Substitutions in a nanobody against translation initiation factor 1A

The target is translation initiation factor 1A from the TACK group: MSKNEEKSNKELVLPTEGQVVGIITQLLGFNRVKVKCADGKTRVCRIPGKMIKKVWLKEGDVVLVAPWEFQYDEKGDIIWRYEKNEIKELKERGLLGVLA

The starting nanobody, numbered sequentially along its chain: QVQLQESGGGLVQAGGSLRLSCAVSGIIAGSYTAYWYRQAPGKQRELVAIILKSGGTYYADSAKGRFTISRDNTKNTVYLQMDNLKPEDTAVYYCNAEKGLNSYWGQGTQVTVSS

Predicted starting complex, target first:
């Protein structure tokens, strides 16, 4: 009877295949940020236009990255910004990788 | 032009402490993100700690509570204070600085923790 553990899953955006969590380490201008990712890669990531209008990103934010199919190790898109309670849950699930 | 030079490594007994220094030249103090990495023999290099330009810090789980990254902008030097050292902390420790799209590495300093 472990169903009680499922009640928060609908609120937490999880990495799907190919996606990875990371920490913003630099703001690069021109809607780009440098992200140190849980898979150990450092990526230059684009901030999509819809996200720019709704979310202000800063150094230290924990984000979900969708790496580009081309230049997978070097580039990606930011698709989500995590809040503190979500970061704690990511740690508990082991999704921070080398960032734990 | 840009140079990172680590120092402060050595042999220490388990439970001991070391303070690593990374002297940085060619980049303006406070303008870069700094990192400590380590690599044990036969293993992949792993992140140990991050210090952001703002002073915010992050630590790998293996370092949390024992290691402290810091910087002194008047000396343009990044530090890693390592306390309660364990044999599994034995590795070459590397300083890394990133500014914009550029990434700069030191040559590393050996830390050996004896049991």
């Amino acid at each position: 009877m472990s169903k009680n553990e499922e009640k928060s899953n609908k609120e937490l955006v999880l990495p799907t295949e190919g996606q990875v969590v990371g920490i913003i380490t630099q703001l690069l201008g021109f809607n780009r940020v440098k992200v140190k990712c849980a898979d150990g890669k450092t990526r230059v990531c684009r901030i999509p236009g819809k996200m720019i209008k709704k979310v202000w990103l800063k150094e230290g934010d924990v984000v979900l990255v969708a790496p580009w199919e081309f230049q997978y190790d070097e580039k990606g898109d930011i698709i989500w910004r995590y809040e503190k309670n979500e970061i704690k849950e990511l740690k508990e699930r082991g999704l921070l990788g080398v960032l734990a | 032009q840009v140079q990172l030079q680590e120092s402060g490594g050595g042999l220490v007994q388990a439970g001991g402490s070391l303070r690593l220094s990374c002297a940085v030249s060619g980049i303006i103090a406070g303008s870069y993100t700094a990192y400590w990495y380590r690599q044990a023999p036969g293993k992949q290099r792993e992140l140990v700690a991050i210090i952001l330009k703002s002073g915010g810090t992050y630590y790998a789980d293996s370092a949390k509570g024992r290691f402290t990254i810091s910087r002194d902008n008047t000396k343009n030097t990044v530090y890693l204070q390592m306390d309660n050292l364990k044999p599994e902390d034995t590795a070459v420790y590397y300083c890394n600085a990133e500014k914009g799209l550029n990434s700069y590495w030191g040559q590393g300093t050996q830390v050996t923790v004896s049991s």

All structures and binding effects here are computed, not measured in a laboratory.

The first mutant is Y58Q/G100I/N102F. In CDR2, Tyr58 rests on target Ile23 and hydrogen-bonds to the Gly60 backbone. In CDR3, the Gly100 backbone bonds to target Gln26 and Lys34, while Asn102 grazes Lys34. The predicted effect is strongly negative, with no reliable binding geometry. Losing the ring against Ile23 may contribute.

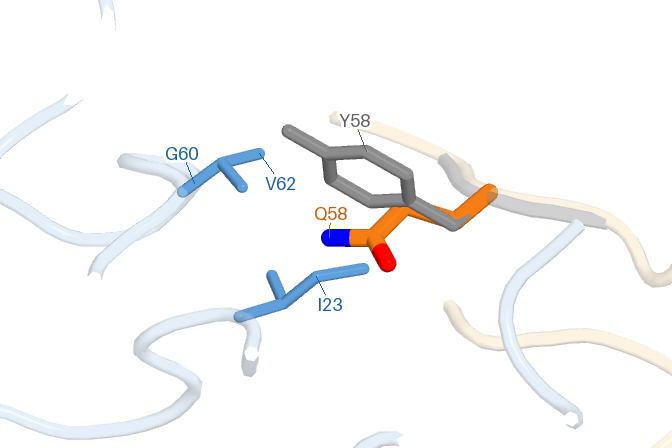
Y58Q overlaid on the earlier pose near target Ile23, Gly60 and Val62, with the old side chain gray, the new one orange and target residues blue. Only one of the repeated predictions is pictured each time, with dashes for its possible hydrogen bonds; the text follows the consensus of the predictions, so the two can differ.

L52F/E98D/L101T alters Leu52, which lies against target Thr25 and Glu59; Glu98, which forms a salt bridge with target Lys34; and Leu101, which brushes target Leu28, Lys34 and Val44. Here the predicted effect is negative, and the placement is uncertain. The shorter aspartate might struggle to reach the lysine.

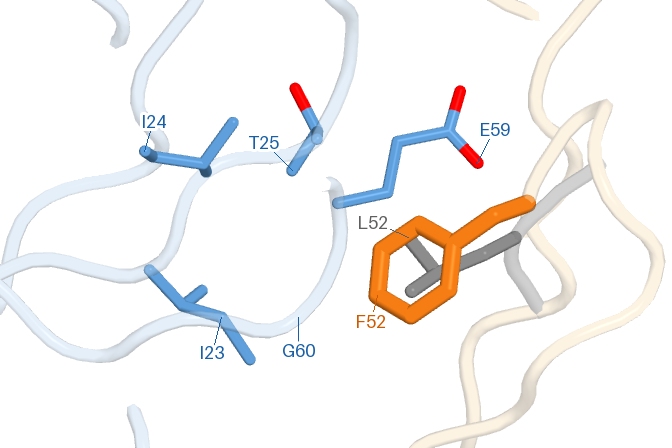
L52F near target Ile23, Thr25, Glu59 and Gly60.

In T33A/Y59F/K99R, CDR1's Thr33 starts with a hydrogen bond to the target's Thr25 backbone. Tyr59 only skims target Leu99 and Ala100, and Lys99 skims Gln26. The predicted effect is neutral, so the starting design remains the incumbent. Ala33 loses the bond, but binder Glu98 gains a salt bridge to target Lys36, possibly compensating.

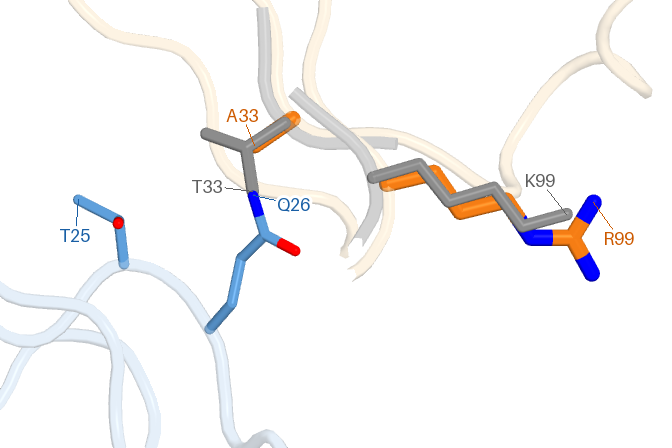
T33A and K99R beside target Thr25 and Gln26.

Y35A/Y58F/L101F replaces CDR1's Tyr35, a hydrogen-bond partner of target Thr25, along with Tyr58 on target Ile23 and Gly60, and the loosely touching Leu101. A large positive effect is predicted, making this the incumbent. Ala35 meets target Lys36, Phe58 lies against Ile23 and Gly60, and Phe101 covers Leu28, Arg32 and Val44. Binder Asn96 also gains a hydrogen bond to Lys36. Removing bulk at 35 may let the surfaces settle together while the rings bury nonpolar area, though the three contributions cannot be separated.

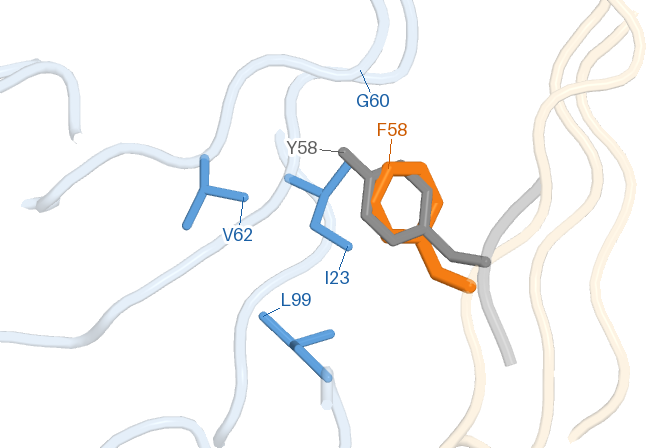
Y58F beside target Ile23, Gly60, Val62 and Leu99.

I50H/K53R/G100R changes Ile50, which leans on target Lys36; Lys53, paired with target Glu59; and Gly100, backbone-bonded to target Gln26 and Lys34. The predicted effect is sharply negative, and no dependable pose emerges. Arginine at 100 would bring positive charge near Lys34, while histidine would make a greasy contact more polar; either could hurt.

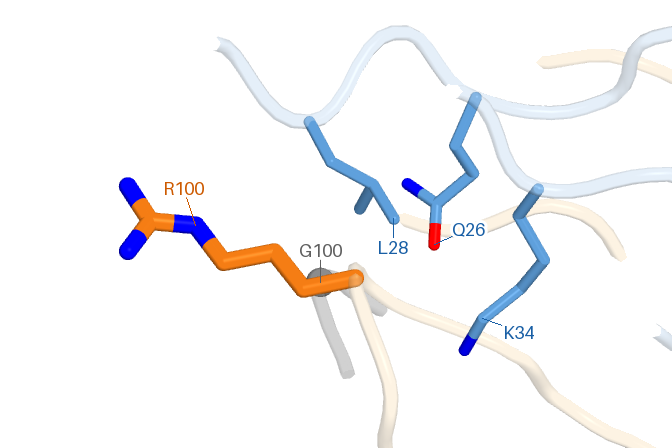
G100R overlaid on the earlier pose near target Gln26, Leu28 and Lys34.

N102Y stands alone, at a residue whose backbone now bonds to target Lys34. Its predicted effect is negative. Tyr102 keeps that bond and the ring adds no contact, so the contacts leave the decline unexplained.

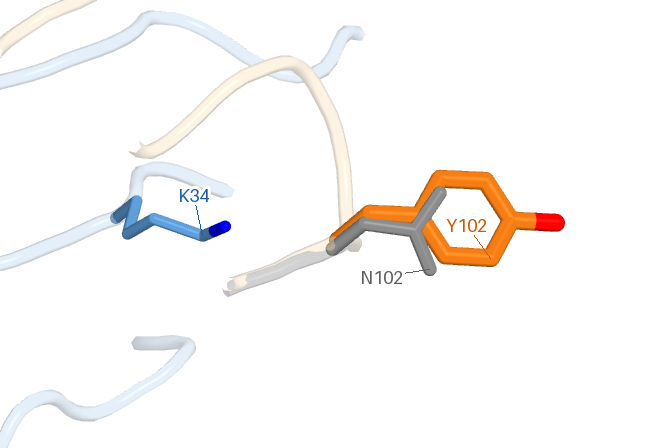
N102Y beside target Lys34.

F101Y adds a hydroxyl to the ring covering target Leu28, Arg32 and Val44. The effect is predicted to be positive, and this mutant becomes the incumbent. Tyr101 stays on Leu28 and Val44 but no longer lies against Arg32. No new hydrogen bond appears to account for the gain.

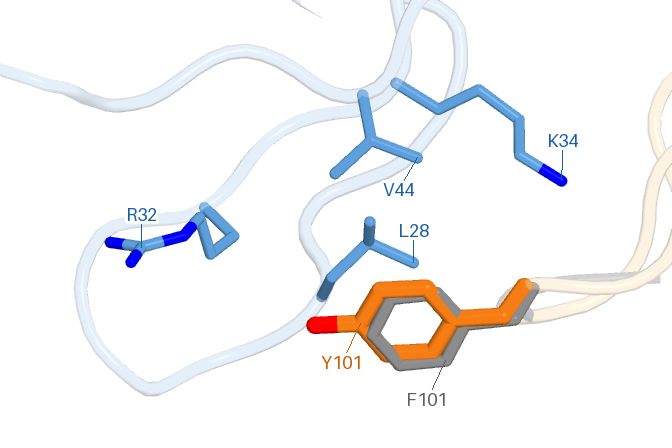
F101Y among target Leu28, Arg32, Lys34 and Val44.

Y101I exchanges that ring, seated on target Leu28 and Val44, for a branched aliphatic chain. The prediction is a negative effect. Ile101 merely grazes target Leu28, Arg32 and Lys34, and binder Leu52 loses its contact with Glu59. Since leucine also touched only lightly, this patch seems to need an aromatic ring's reach and breadth.

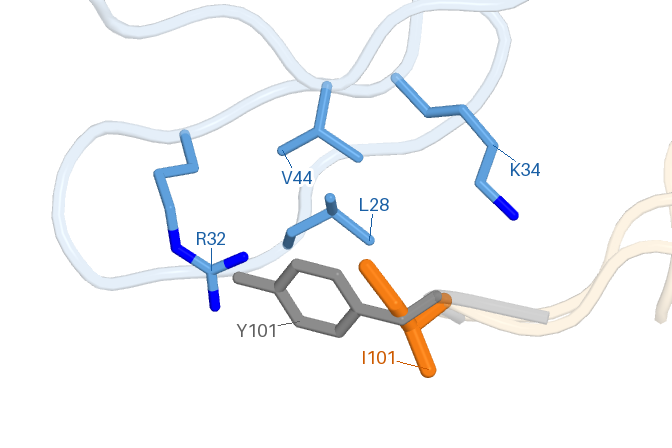
Y101I among target Leu28, Arg32, Lys34 and Val44.

L52P substitutes the CDR2 leucine lying against target Thr25 and Glu59. The predicted effect is strongly negative, leaving no credible pose. Proline shortens the side chain, removes the backbone NH and restricts the loop's shape, any of which could disrupt this contact.

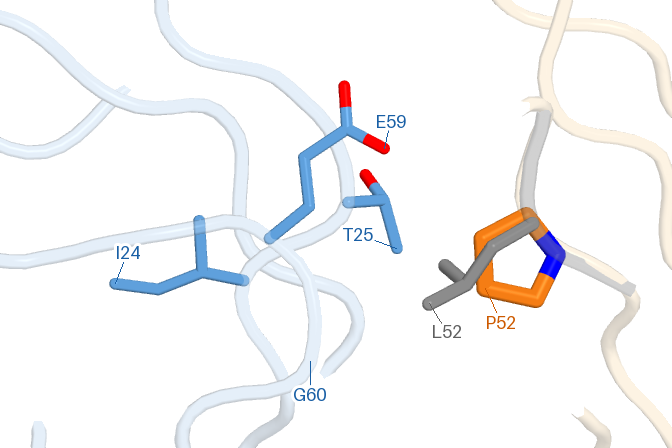
L52P overlaid on the earlier pose near target Ile24, Thr25, Glu59 and Gly60.

I50E/F58W/G100D involves Ile50 on target Ile23 and Lys36, Phe58 on target Ile23 and Gly60, and Gly100 by target Gln26 and Lys34. A large negative effect is predicted, without a trustworthy geometry. Burying glutamate against Ile23 could be costly despite the nearby lysine, and tryptophan may be too large.

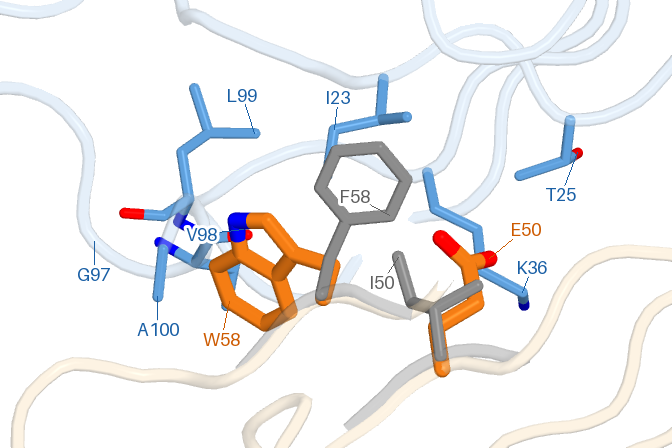
I50E and F58W overlaid on the earlier pose near target Ile23, Thr25, Lys36 and Leu99.

I50M/K53R/N102W revisits Ile50 on target Ile23 and Lys36, Lys53 opposite target Glu59, and Asn102 at target Lys34. The predicted effect comes out negative. All three replacements keep those contacts, and Arg53 also reaches Gln26. However, binder Ala35 leaves Lys36, and framework Tyr37 loses a hydrogen bond to target Thr42. Trp102 may share the blame, given the result with tyrosine there.

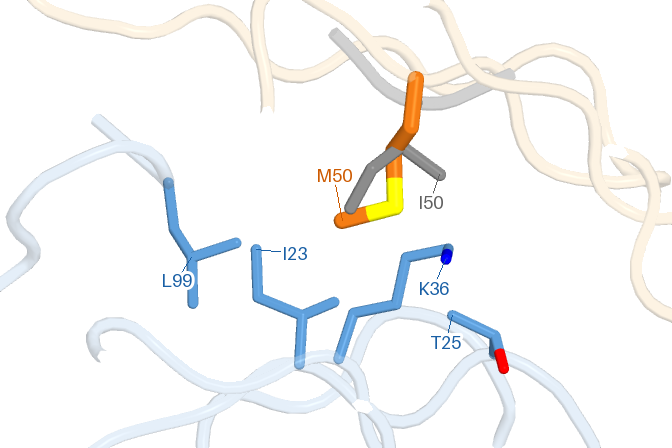
I50M near target Ile23, Thr25, Lys36 and Leu99.

A35I/K53T/N96S changes both Ala35 and Asn96, which respectively touch and hydrogen-bond to target Lys36, plus the Lys53 salt bridge to target Glu59. Together they have a negative predicted effect. Ile35 still meets Lys36, but Ser96 has no stable partner, and Thr53 offers Glu59 only uncharged hydrogen bonds. New bonds from binder Thr33 and Glu98 apparently do not make up the difference.

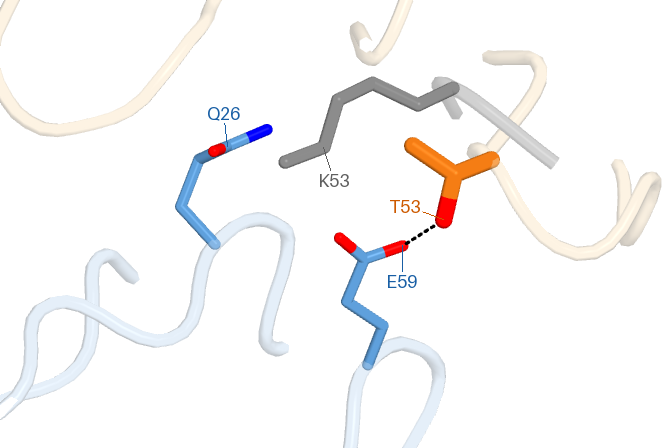
K53T beside target Gln26 and Glu59.

F58M/Y59F/G100S replaces Phe58 on target Ile23 and Gly60, Tyr59 near the target's C-terminus, and the backbone-bonded Gly100. The predicted effect is negative, by a wide margin. Ser100 retains its backbone bonds and Phe59 gains one to target Ala100, but Met58 touches only Ile23, from which binder Ile50 withdraws. Because Y59F appeared in a neutral mutant, the missing ring at 58 is a likelier cause, although serine is not cleared.

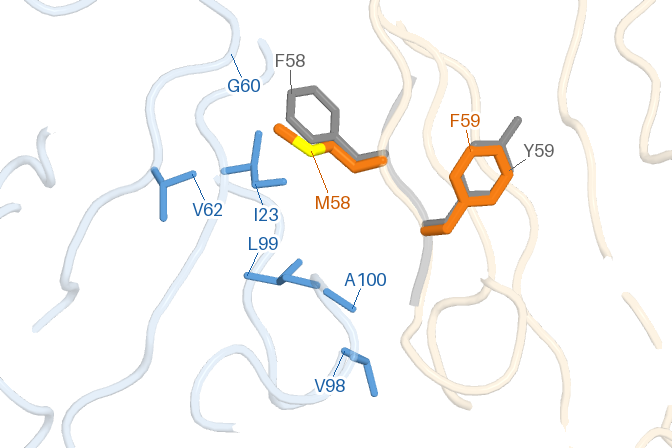
F58M and Y59F near target Ile23, Gly60, Val98, Leu99 and Ala100.

K53R/G100D/Y101F acts on Lys53 at target Glu59, Gly100 at target Gln26 and Lys34, and Tyr101 on target Leu28 and Val44. The predicted effect is positive, giving a new incumbent. Arg53 keeps the salt bridge and leans on Gln26, Asp100 adds a hydrogen bond to Gln26, and Phe101 regains Arg32. A negative charge may also suit the neighborhood of Lys34. Since tyrosine beat phenylalanine when compared alone, the gain probably comes from 53, 100 or both. Their earlier appearances in losing mutants may reflect the accompanying substitutions.

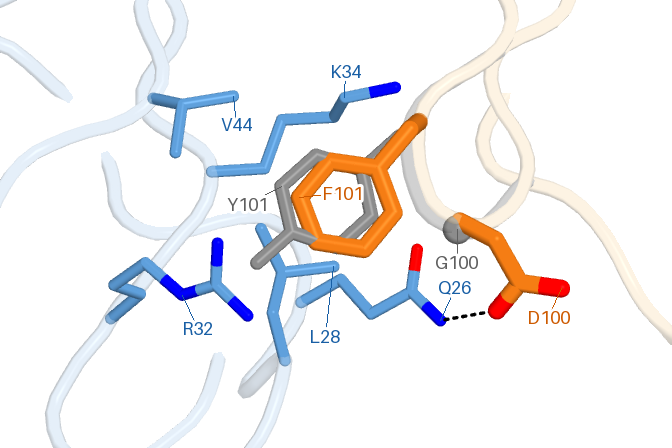
Y101F and G100D among target Gln26, Leu28, Arg32, Lys34 and Val44.

L52V/S54N/F58W stays within CDR2, where Leu52 contacts target Thr25 and Glu59, the Ser54 backbone bonds to Glu59, and Phe58 covers target Ile23 and Gly60. The predicted effect is heavily negative, with the placement unresolved. Valine may be too short and tryptophan too bulky, though neither is tested alone.

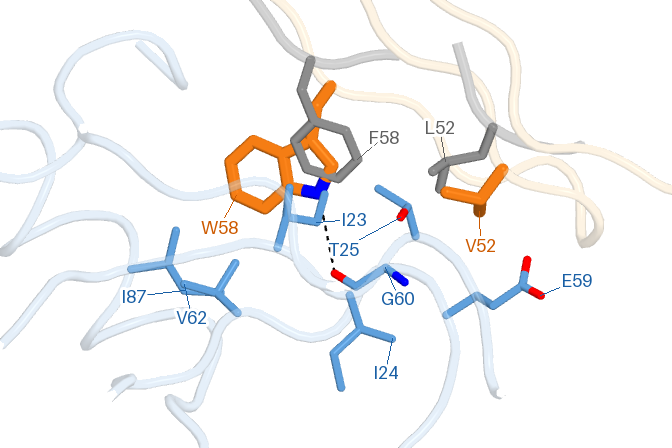
F58W and L52V near target Ile23, Thr25, Glu59 and Gly60.

L52I/N96Q/D100G alters Leu52 on target Thr25 and Glu59, Asn96 bonded to target Lys36, and Asp100 bonded to target Gln26 and Lys34. A strongly negative effect is predicted. Gln96 preserves its bond, but Ile52 loses Thr25 and Gly100 keeps only the backbone bonds. Binder Thr33 also loses its bond to Thr25, and Arg53 and Phe58 release Gln26 and Gly60, respectively. Both leucine's shape and aspartate's extra bond may help seat the loops.

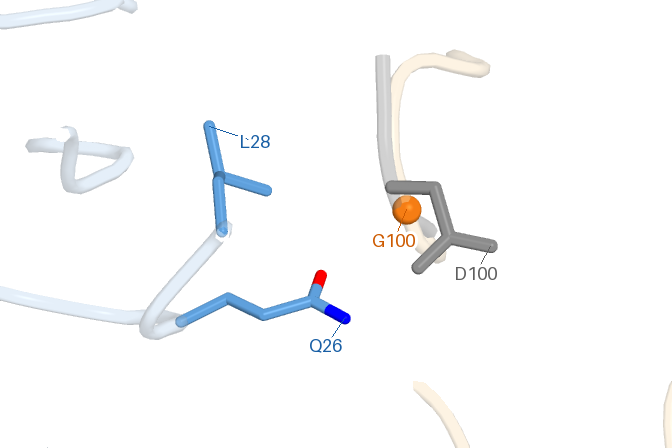
D100G beside target Gln26 and Leu28.

The best design overall carries Y35A/K53R/Y58F/G100D/L101F. It has a confidently modelled interface and is predicted to bind far better than the start: QVQLQESGGGLVQAGGSLRLSCAVSGIIAGSYTAAWYRQAPGKQRELVAIILRSGGTFYADSAKGRFTISRDNTKNTVYLQMDNLKPEDTAVYYCNAEKDFNSYWGQGTQVTVSS

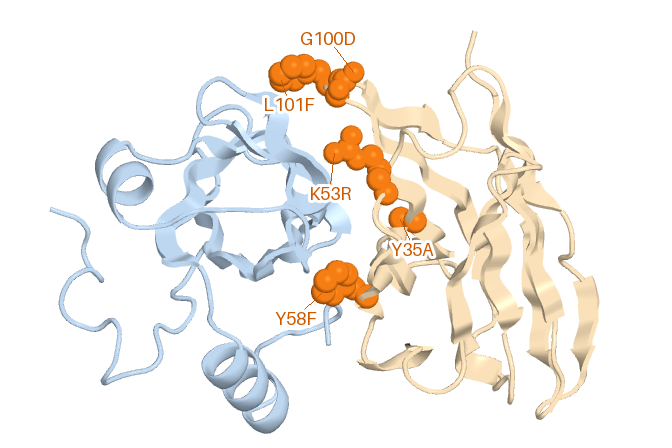
The final complex, with the target pale blue, the binder pale orange and side chains that differ from the start as orange spheres.

Against this target, the predictions favor nonpolar cover for the exposed strands: phenylalanine at binder position 58 and isoleucine at 50 over target Ile23, leucine at 52 against Thr25, and tyrosine or phenylalanine at 101 over Leu28 and Val44. Around these they favor complementary polar groups, with binder Arg53 facing target Glu59, Glu98 facing Lys34 and Lys36, Asn96 bonding to Lys36, and Asp100 bonding to Gln26. A small alanine at 35 accompanies the large gain.

The clearest things to avoid, from single substitutions, are proline at 52, isoleucine at 101 and tyrosine at 102. Combined mutants more tentatively argue against other replacements for Leu52, polar residues at 50, glutamine, methionine or tryptophan at 58, and bulky or positive side chains at 100.